Editing a minibinder against a RovC-like DNA-binding domain

The target, a T6SS transcription factor RovC-like DNA-binding domain-containing protein from Alphaproteobacteria: MEDGHMAKLDPEIADEVSWADEITSYDEDHFITYLRLLDAEAEGADWREVARIVLHRDSDAEPDRARRCWEAHMKRARWMTEHGYRHLLNAARDD

The starting binder, 65 residues long: MKEEIEKLESQIRTYLLIRLEKIIKKLEEGEGEDEEELEEMIIEILKLLAELKKATWRDLRRRNQ

Predicted complex (target, then binder):
Amino acid sequence: MEDGHMAKLDPEIADEVSWADEITSYDEDHFITYLRLLDAEAEGADWREVARIVLHRDSDAEPDRARRCWEAHMKRARWMTEHGYRHLLNAARDD
Amino acid sequence: MKEEIEKLESQIRTYLLIRLEKIIKKLEEGEGEDEEELEEMIIEILKLLAELKKATWRDLRRRNQ
Repeated sequence: MEDGHMAKLDPEIADEVSWADEITSYDEDHFITYLRLLDAEAEGADWREVARIVLHRDSDAEPDRARRCWEAHMKRARWMTEHGYRHLLNAARDD
Repeated sequence: MKEEIEKLESQIRTYLLIRLEKIIKKLEEGEGEDEEELEEMIIEILKLLAELKKATWRDLRRRNQ
């Protein structure tokens, strides 16, 4: 189903994150993903385990894919805490 | 870092509450939308709000046994 503009508990994970300086529809579906990644990093979690559990990437079988996926989403998650959170209310209201 | 996560969580909670209010208004006004689809969206938002309180790495690891 293409109803991918609503936040979800277990959304489909892309290998890369298309970058924008505003909240995207992908971001709206992945807010929980970003929080889980940030909390795992604060706890010092192993990125391999995080990629497997949070991003559903087999870091043993495809370590390069899993690492790139993890890096892309971590970069976006950090942007969310540094800049993106200020735009969340605008995104909610424009819908 | 912990404060930053809490701030983001708070803004996400507010975002979800605004979305919930809009969906409830659509149900009340009967704007010709599929009532069952709107109700499913409400249920999903409520699940997300509950998860925000429990979106910790330790809880997620435990659940993914």

The site is mostly helical. Binder helix 1 lies along target Phe31, Leu35, Leu38 and the stretch from Met80 to Asp95. Helix 2 meets the target's N-terminal loop and Ile32, while helix 3 covers target residues from Arg36 to Val54.

All structures and changes in binding here come from computation, not measurement. Each step edits the incumbent, the best binder so far, and is compared with it.

1. Problem: Binder Ile45 rests on target Met6, and binder Asn64 on target Ile53. What do Ile45→Val and Asn64→Gln do together? Solution: Predicted binding is about the same, so the starting design stays. Val45 only grazes Met6, Gln64 keeps Ile53, and binder Arg19 gains a salt bridge to target Glu28. These changes may be minor, or may cancel.

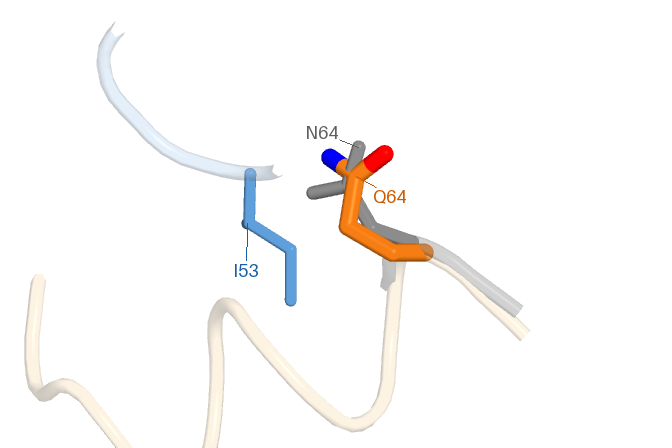
Asn64→Gln beside target Ile53, with the old side chain gray, the new one orange and the target's residues blue. Here and below, any dashes link polar atoms that lie close in one sampled model; the text follows the consensus of the predictions, so the two can differ.

2. Problem: Binder Glu9 touches target Leu35, and binder Tyr15 lies against target Glu28, Phe31 and Ala92. What follows from Glu9→Lys with Tyr15→Phe? Solution: The pair is predicted to bind better and becomes the incumbent. Lys9 keeps Leu35, while Phe15 adds target Leu88 and Ala91. Binder Arg19 now pairs with Glu28 and hydrogen-bonds to the backbone of Ala91 and Ala92. Shedding the hydroxyl may let the ring settle among nonpolar neighbours, though the charge reversal could also contribute.

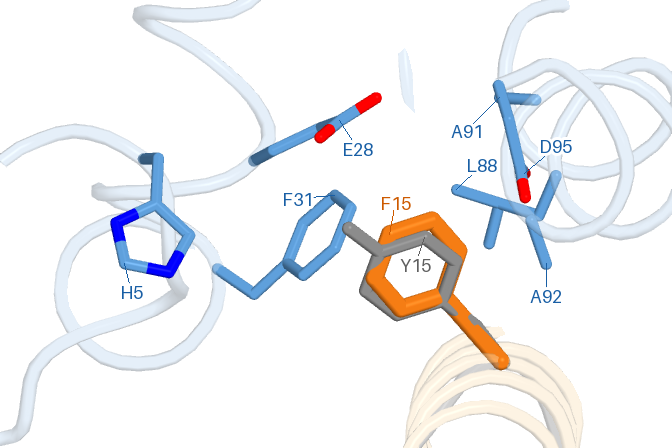
Tyr15→Phe among target Glu28, Phe31, Leu88, Ala91 and Ala92.

3. Problem: Binder Ile12 contacts target Phe31 and Leu35. How does Ile12→Val fare? Solution: No real change is predicted, and the incumbent stands. Val12 keeps Phe31 but misses Leu35, and binder Phe15 loses target Leu88. The extra carbon of isoleucine appears dispensable.

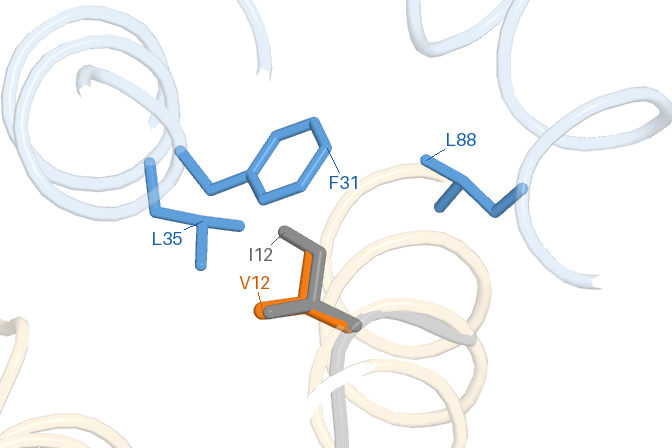
Ile12→Val with target Phe31, Leu35 and Leu88.

4. Problem: What if Ile12→Val, at the same spot over target Phe31 and Leu35, comes with Glu37→Ala, where the binder touches target Met1? Solution: The design ties in silico and is set aside. Val12 again holds only Phe31, and Ala37 makes no lasting contact. Touching the tip of the target chain seems to be worth little.

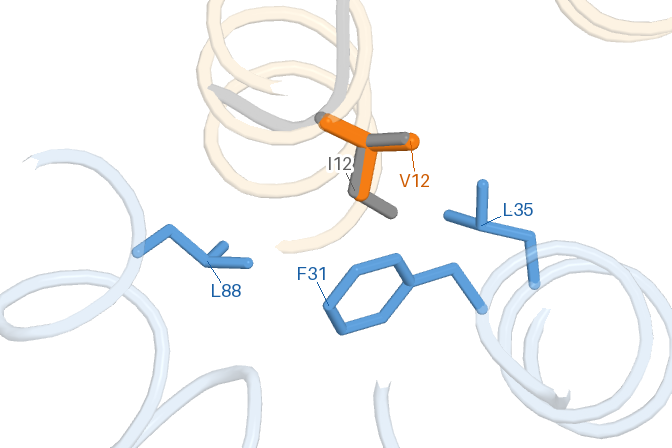
Ile12→Val near target Phe31, Leu35 and Leu88.

5. Problem: Binder Lys9 lies on target Leu35, and binder Arg58 forms a salt bridge with target Glu43. What comes of Lys9→Tyr and Arg58→His? Solution: They are expected to hurt and are dropped. Tyr9 still meets Leu35, and His58 touches and hydrogen-bonds to Glu43. Binder Met41 and Ile45 lose target Met6, and binder Ile18 loses target Arg93. Histidine, usually neutral, may be a poor stand-in for arginine beside an acid, but neither edit is tested alone.

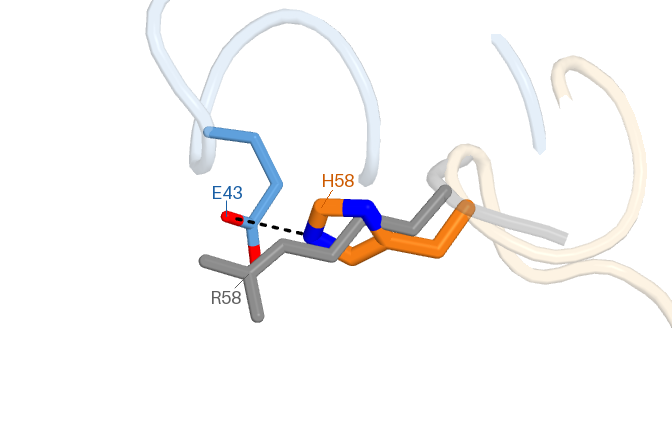
Arg58→His beside target Glu43.

6. Problem: Binder Gln11 touches target Tyr85 and Leu88, binder Ile12 target Phe31 and Leu35, and binder Leu48 target Ala7, Lys8 and Leu9. What about Gln11→Ala, Ile12→Val and Leu48→Met? Solution: Computed binding holds level, so nothing is adopted. Ala11 adds target Leu89, Val12 gives up Leu35, and Met48 keeps the loop contacts. Binder Thr14, Ile18 and Arg19 each shed some contact with the target's C-terminal stretch. Apparently these positions have some latitude.

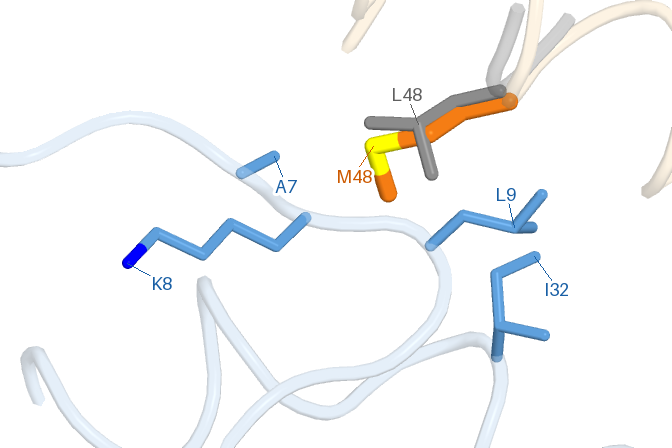
Leu48→Met with target Ala7, Lys8, Leu9 and Ile32.

7. Problem: Binder Lys9 meets target Leu35, binder Gln11 target Tyr85 and Leu88, and binder Leu48 the target's Ala7 to Leu9. How do Lys9→Phe, Gln11→Leu and Leu48→Ile compare? Solution: This design is predicted to bind far worse and is discarded. Phe9 scarcely reaches Leu35, Leu11 adds target Gly84, and Ile48 leaves the target. Binder Lys7 and Leu8 both lose Tyr85. Helix 1 may have shifted, although the blame cannot be divided among the edits.

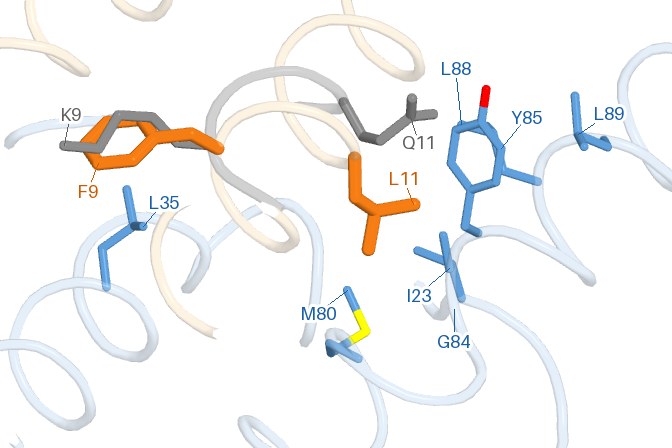
Gln11→Leu and Lys9→Phe with target Leu35, Gly84, Tyr85 and Leu88.

8. Problem: Binder Ile5 sits against target Leu38. Does Ile5→Met change anything? Solution: The prediction hardly moves, and Ile5 stays. Met5 keeps Leu38 and also reaches target Asp39, but a nonpolar chain probably gains little from brushing an acid.

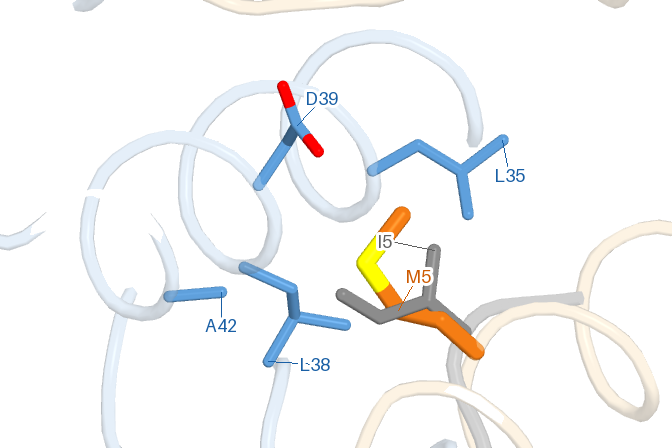
Ile5→Met near target Leu38 and Asp39.

9. Problem: Binder Ala55, in the loop before helix 3, has no stable contact with the target. What does Ala55→Asn do? Solution: It outperforms the incumbent in silico and replaces it. Asn55 lies against target Asp39 and hydrogen-bonds to target Glu43. Binder Thr56 gains target Leu35 and a hydrogen bond to target Arg36, and binder Leu48 gains target Ile32. Binder Trp57 gives up Glu43 and its backbone bond to Asp39. The lone edit earns the credit, plausibly by offering an amide to an acidic patch and reseating the loop.

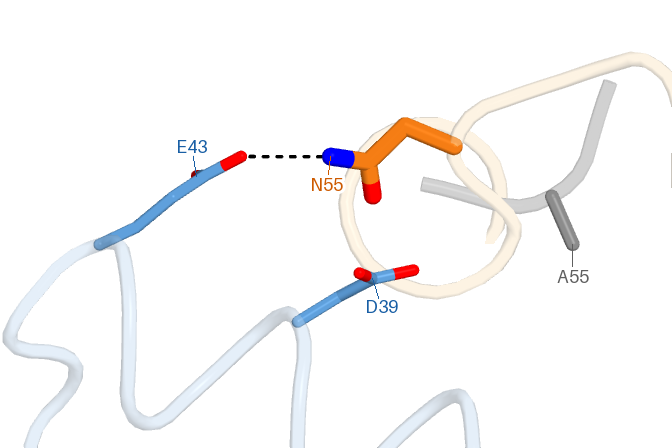
Ala55→Asn with target Asp39 and Glu43.

10. Problem: Binder Leu8 nestles among target Leu35, Met80, Thr81 and Tyr85. What is the effect of Leu8→Met? Solution: Methionine is expected to hurt, so leucine remains. Met8 picks up target Tyr34 and Leu38 but loses Tyr85. The pocket seems to prefer leucine's branched shape to a longer, more flexible chain.

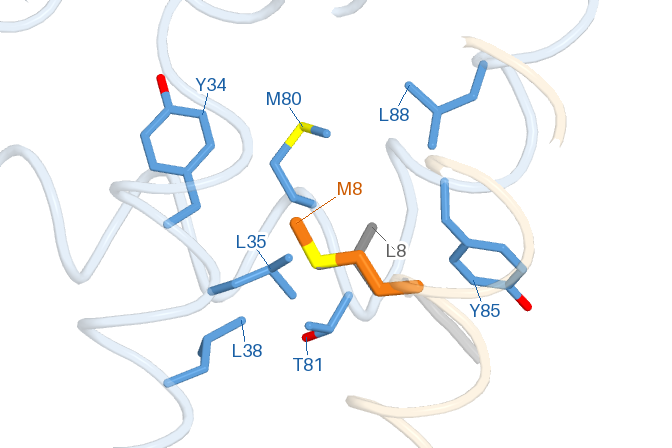
Leu8→Met among target Tyr34, Leu35, Leu38, Met80, Thr81 and Tyr85.

11. Problem: Binder Leu8 occupies that same pocket, while binder Arg19 links target Glu28 with the backbone of target Ala91 and Ala92. What happens with Leu8→Phe and Arg19→Ser? Solution: The pair underperforms in silico and is rejected. Phe8 reaches target Tyr34 and Leu38 at the expense of Thr81 and Tyr85. Ser19 makes no lasting contact, and binder Lys22 loses its backbone bond to target Arg93. Either the ill-fitting ring or the missing polar links could be responsible.

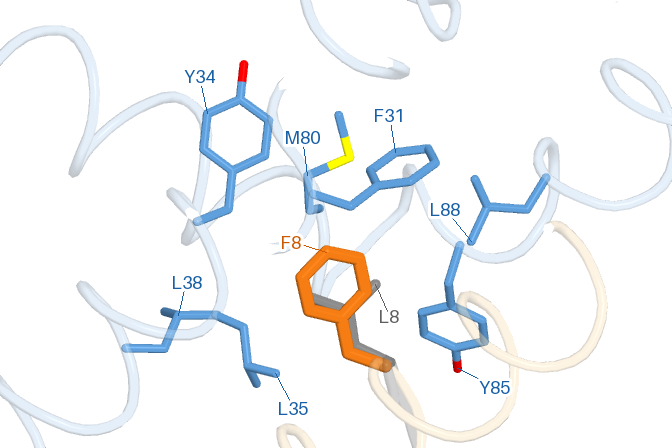
Leu8→Phe with target Tyr34, Leu35, Leu38, Met80 and Tyr85.

12. Problem: Binder Arg19 bonds to target Glu28, Ala91 and Ala92; binder Leu48 covers target Ala7 to Leu9 and Ile32; binder Asn64 touches target Ile53. How do Arg19→Lys, Leu48→Val and Asn64→Leu fare? Solution: The result is predicted to bind worse, leaving the incumbent in place. Lys19 forms salt bridges with Glu28 and target Asp95 but lacks the backbone bonds. Val48 loses Leu9, and Leu64 keeps Ile53. Arginine's broad hydrogen-bonding head may matter beyond its charge, though the companion edits cloud that inference.

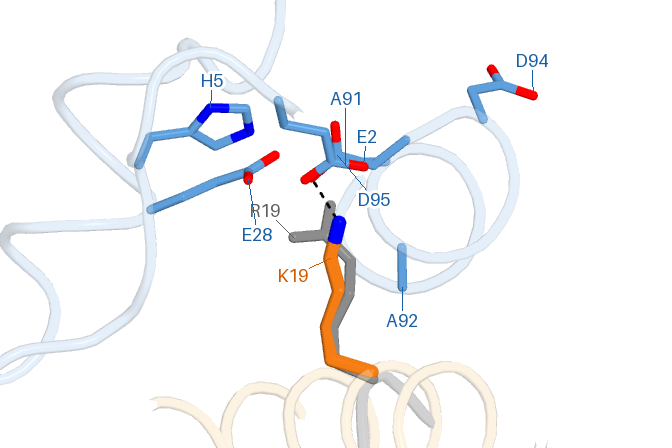
Arg19→Lys with target Glu28, Ala91, Ala92 and Asp95.

13. Problem: Binder Phe15 contacts target Glu28, Phe31, Leu88, Ala91 and Ala92, and binder Arg63 sits near the like-charged target Arg36. What do Phe15→Tyr and Arg63→Trp bring? Solution: Together they are expected to hurt, and neither is kept. Trp63 makes no steady contact. Tyr15 hydrogen-bonds to Glu28 but loses Ala91, and binder Arg19 loses its salt bridge and backbone bonds. The hydroxyl may crowd Arg19 out, which would agree with step 2.

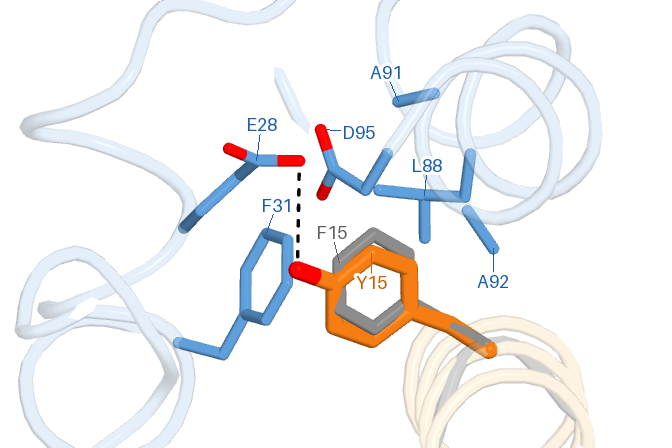
Phe15→Tyr among target Glu28, Phe31, Leu88, Ala91 and Ala92.

14. Problem: Binder Leu60 rests on target Arg36, Ile53 and Val54. What does Leu60→Ala do? Solution: It underperforms in silico, and Leu60 is retained. Ala60 loses Val54 and only skims the other two. Binder Arg61 gains Ile53, but that apparently cannot replace leucine's cover over this largely nonpolar patch.

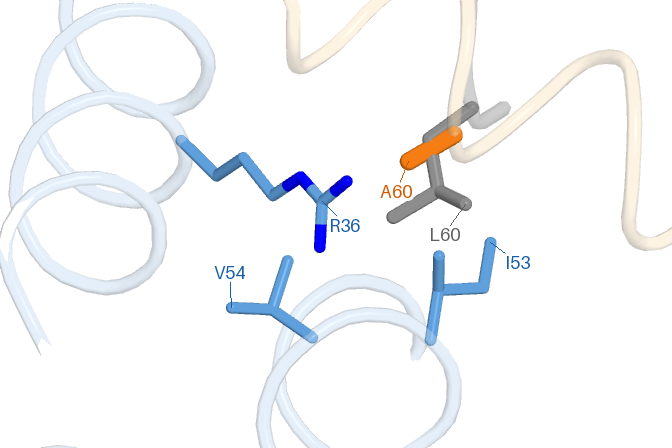
Leu60→Ala with target Arg36, Ile53 and Val54.

15. Problem: Binder Ile12 touches target Phe31 and Leu35, binder Phe15 lies between target Glu28 and Ala92, and binder Leu48 spans the target's N-terminal loop and Ile32. What follows from Ile12→Leu, Phe15→Tyr and Leu48→Val? Solution: This combination is predicted to bind worse and is not carried forward. Leu12 loses Leu35, and Val48 loses target Ala7 and Leu9. Tyr15 again bonds to Glu28, while binder Arg19 loses its bond to target Ala91. Tyr15 and Val48 have each featured in an earlier setback, so both are suspects.

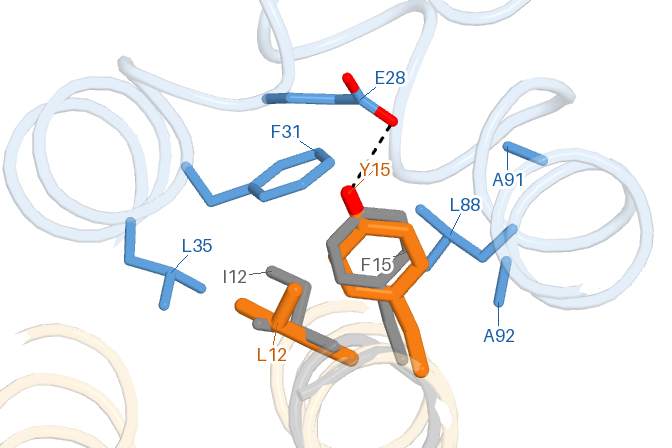
Phe15→Tyr and Ile12→Leu with target Glu28, Phe31, Leu35, Ala91 and Ala92.

16. Problem: Binder Thr14 touches target Leu89, binder Met41 target Met6, and binder Leu48 target Ala7 to Leu9 and Ile32. What comes of Thr14→Lys, Met41→Glu and Leu48→Gln? Solution: The trio is predicted to bind better and takes over as incumbent. Lys14 keeps Leu89, Glu41 leaves the target, and Gln48 retains only Ile32, while binder Lys47 picks up Leu9. The contacts do not explain the gain, and no edit is isolated, but nonpolar packing on the loop from these positions looks unnecessary.

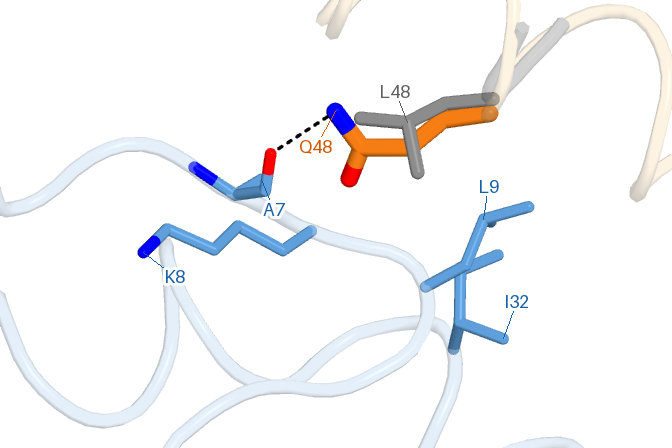
Leu48→Gln with target Ala7, Lys8, Leu9 and Ile32.

17. Problem: Binder Leu8 sits among target Leu35, Met80, Thr81 and Tyr85; binder Lys14 touches target Leu89; binder Ile18 meets target Ala92 and Arg93. What about Leu8→Arg, Lys14→Phe and Ile18→Met? Solution: The design underperforms by a wide margin in silico and is dropped. Arg8 hydrogen-bonds to Thr81 and touches target Leu38, but abandons Leu35, Met80 and Tyr85. Phe14 keeps Leu89, Met18 just grazes Ala92, and binder Phe15 loses target Ala91 and Ala92. A charge in a nonpolar pocket is the likeliest culprit, though the other edits may share the cost.

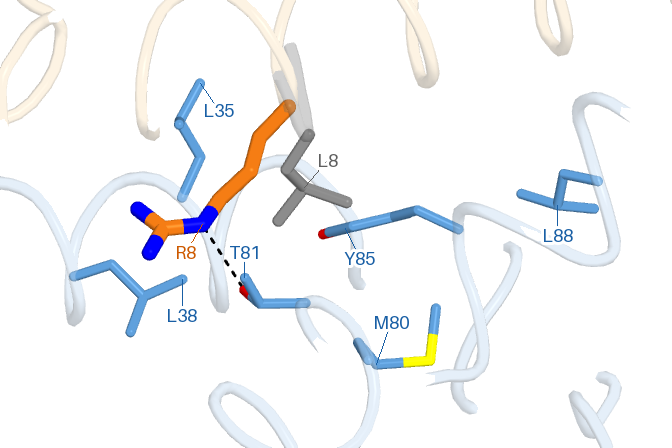
Leu8→Arg with target Leu35, Leu38, Met80, Thr81 and Tyr85.

18. Problem: Binder Glu41 has no steady target contact, while binder Trp57 lies among target Arg36, Asp39, Ala40, Ala45, Glu49, Val50, Ile53 and Val54. What do Glu41→Tyr and Trp57→Val do? Solution: They are expected to hurt badly, and the incumbent stands. Tyr41 reaches target Met6, but Val57 has no lasting hold on the target, and binder Asn55 loses Asp39. Valine is probably much too small for the space the indole ring fills.

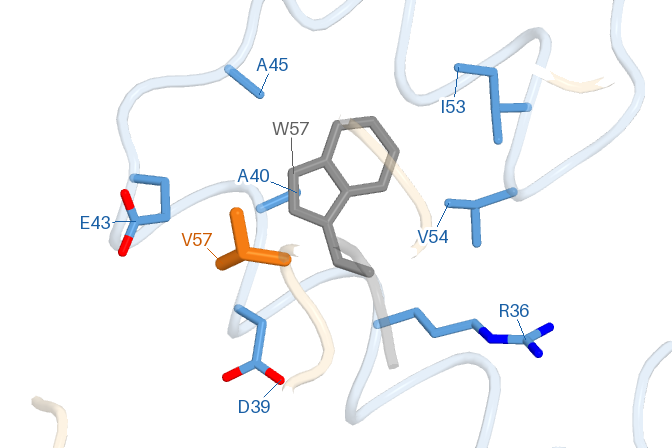
Trp57→Val with target Arg36, Asp39, Ala40, Ala45, Ile53 and Val54.

The best design overall comes from step 16 and carries Glu9→Lys, Thr14→Lys, Tyr15→Phe, Met41→Glu, Leu48→Gln and Ala55→Asn. It is predicted to bind far better than the start, with a confidently modelled interface.

Its sequence: MKEEIEKLKSQIRKFLLIRLEKIIKKLEEGEGEDEEELEEEIIEILKQLAELKKNTWRDLRRRNQ

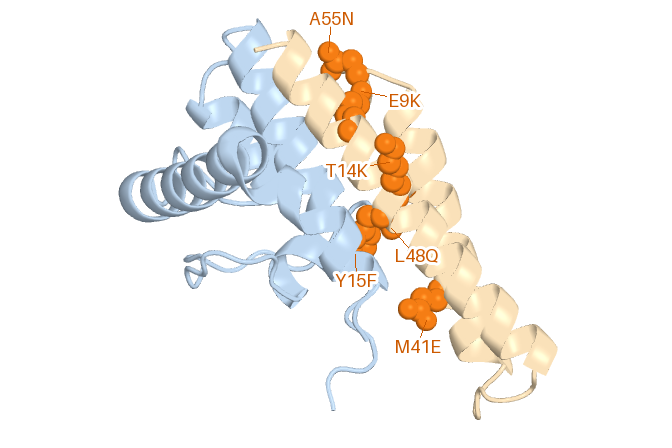
The whole final complex, with the target pale blue, the binder pale orange and the side chains that differ from the start as orange spheres.

What does this target want? On binder helix 1, the predictions favor leucine at 8, against target Leu35, Met80, Thr81 and Tyr85, and phenylalanine at 15, against target Phe31 and Leu88. They also favor arginine at 19, joining target Glu28 to the backbone of target Ala91 and Ala92. Further along the binder, they favor a large aromatic at 57 and leucine at 60 over target Ile53 and Val54, with Asn55 and Arg58 facing the acidic target Glu43. Binder positions 5 and 12 tolerate modest nonpolar swaps, and 41 and 48 can be polar.

The predictions discourage longer, bulkier or charged residues at binder position 8, and small ones at 57 or 60. Designs with tyrosine at 15, an aromatic at 9, lysine or serine at 19, or valine or isoleucine at 48 also fare worse in silico. Only the preferences at 8, 55 and 60 have support from single edits; the others named as favored or discouraged rest on edits made in combination.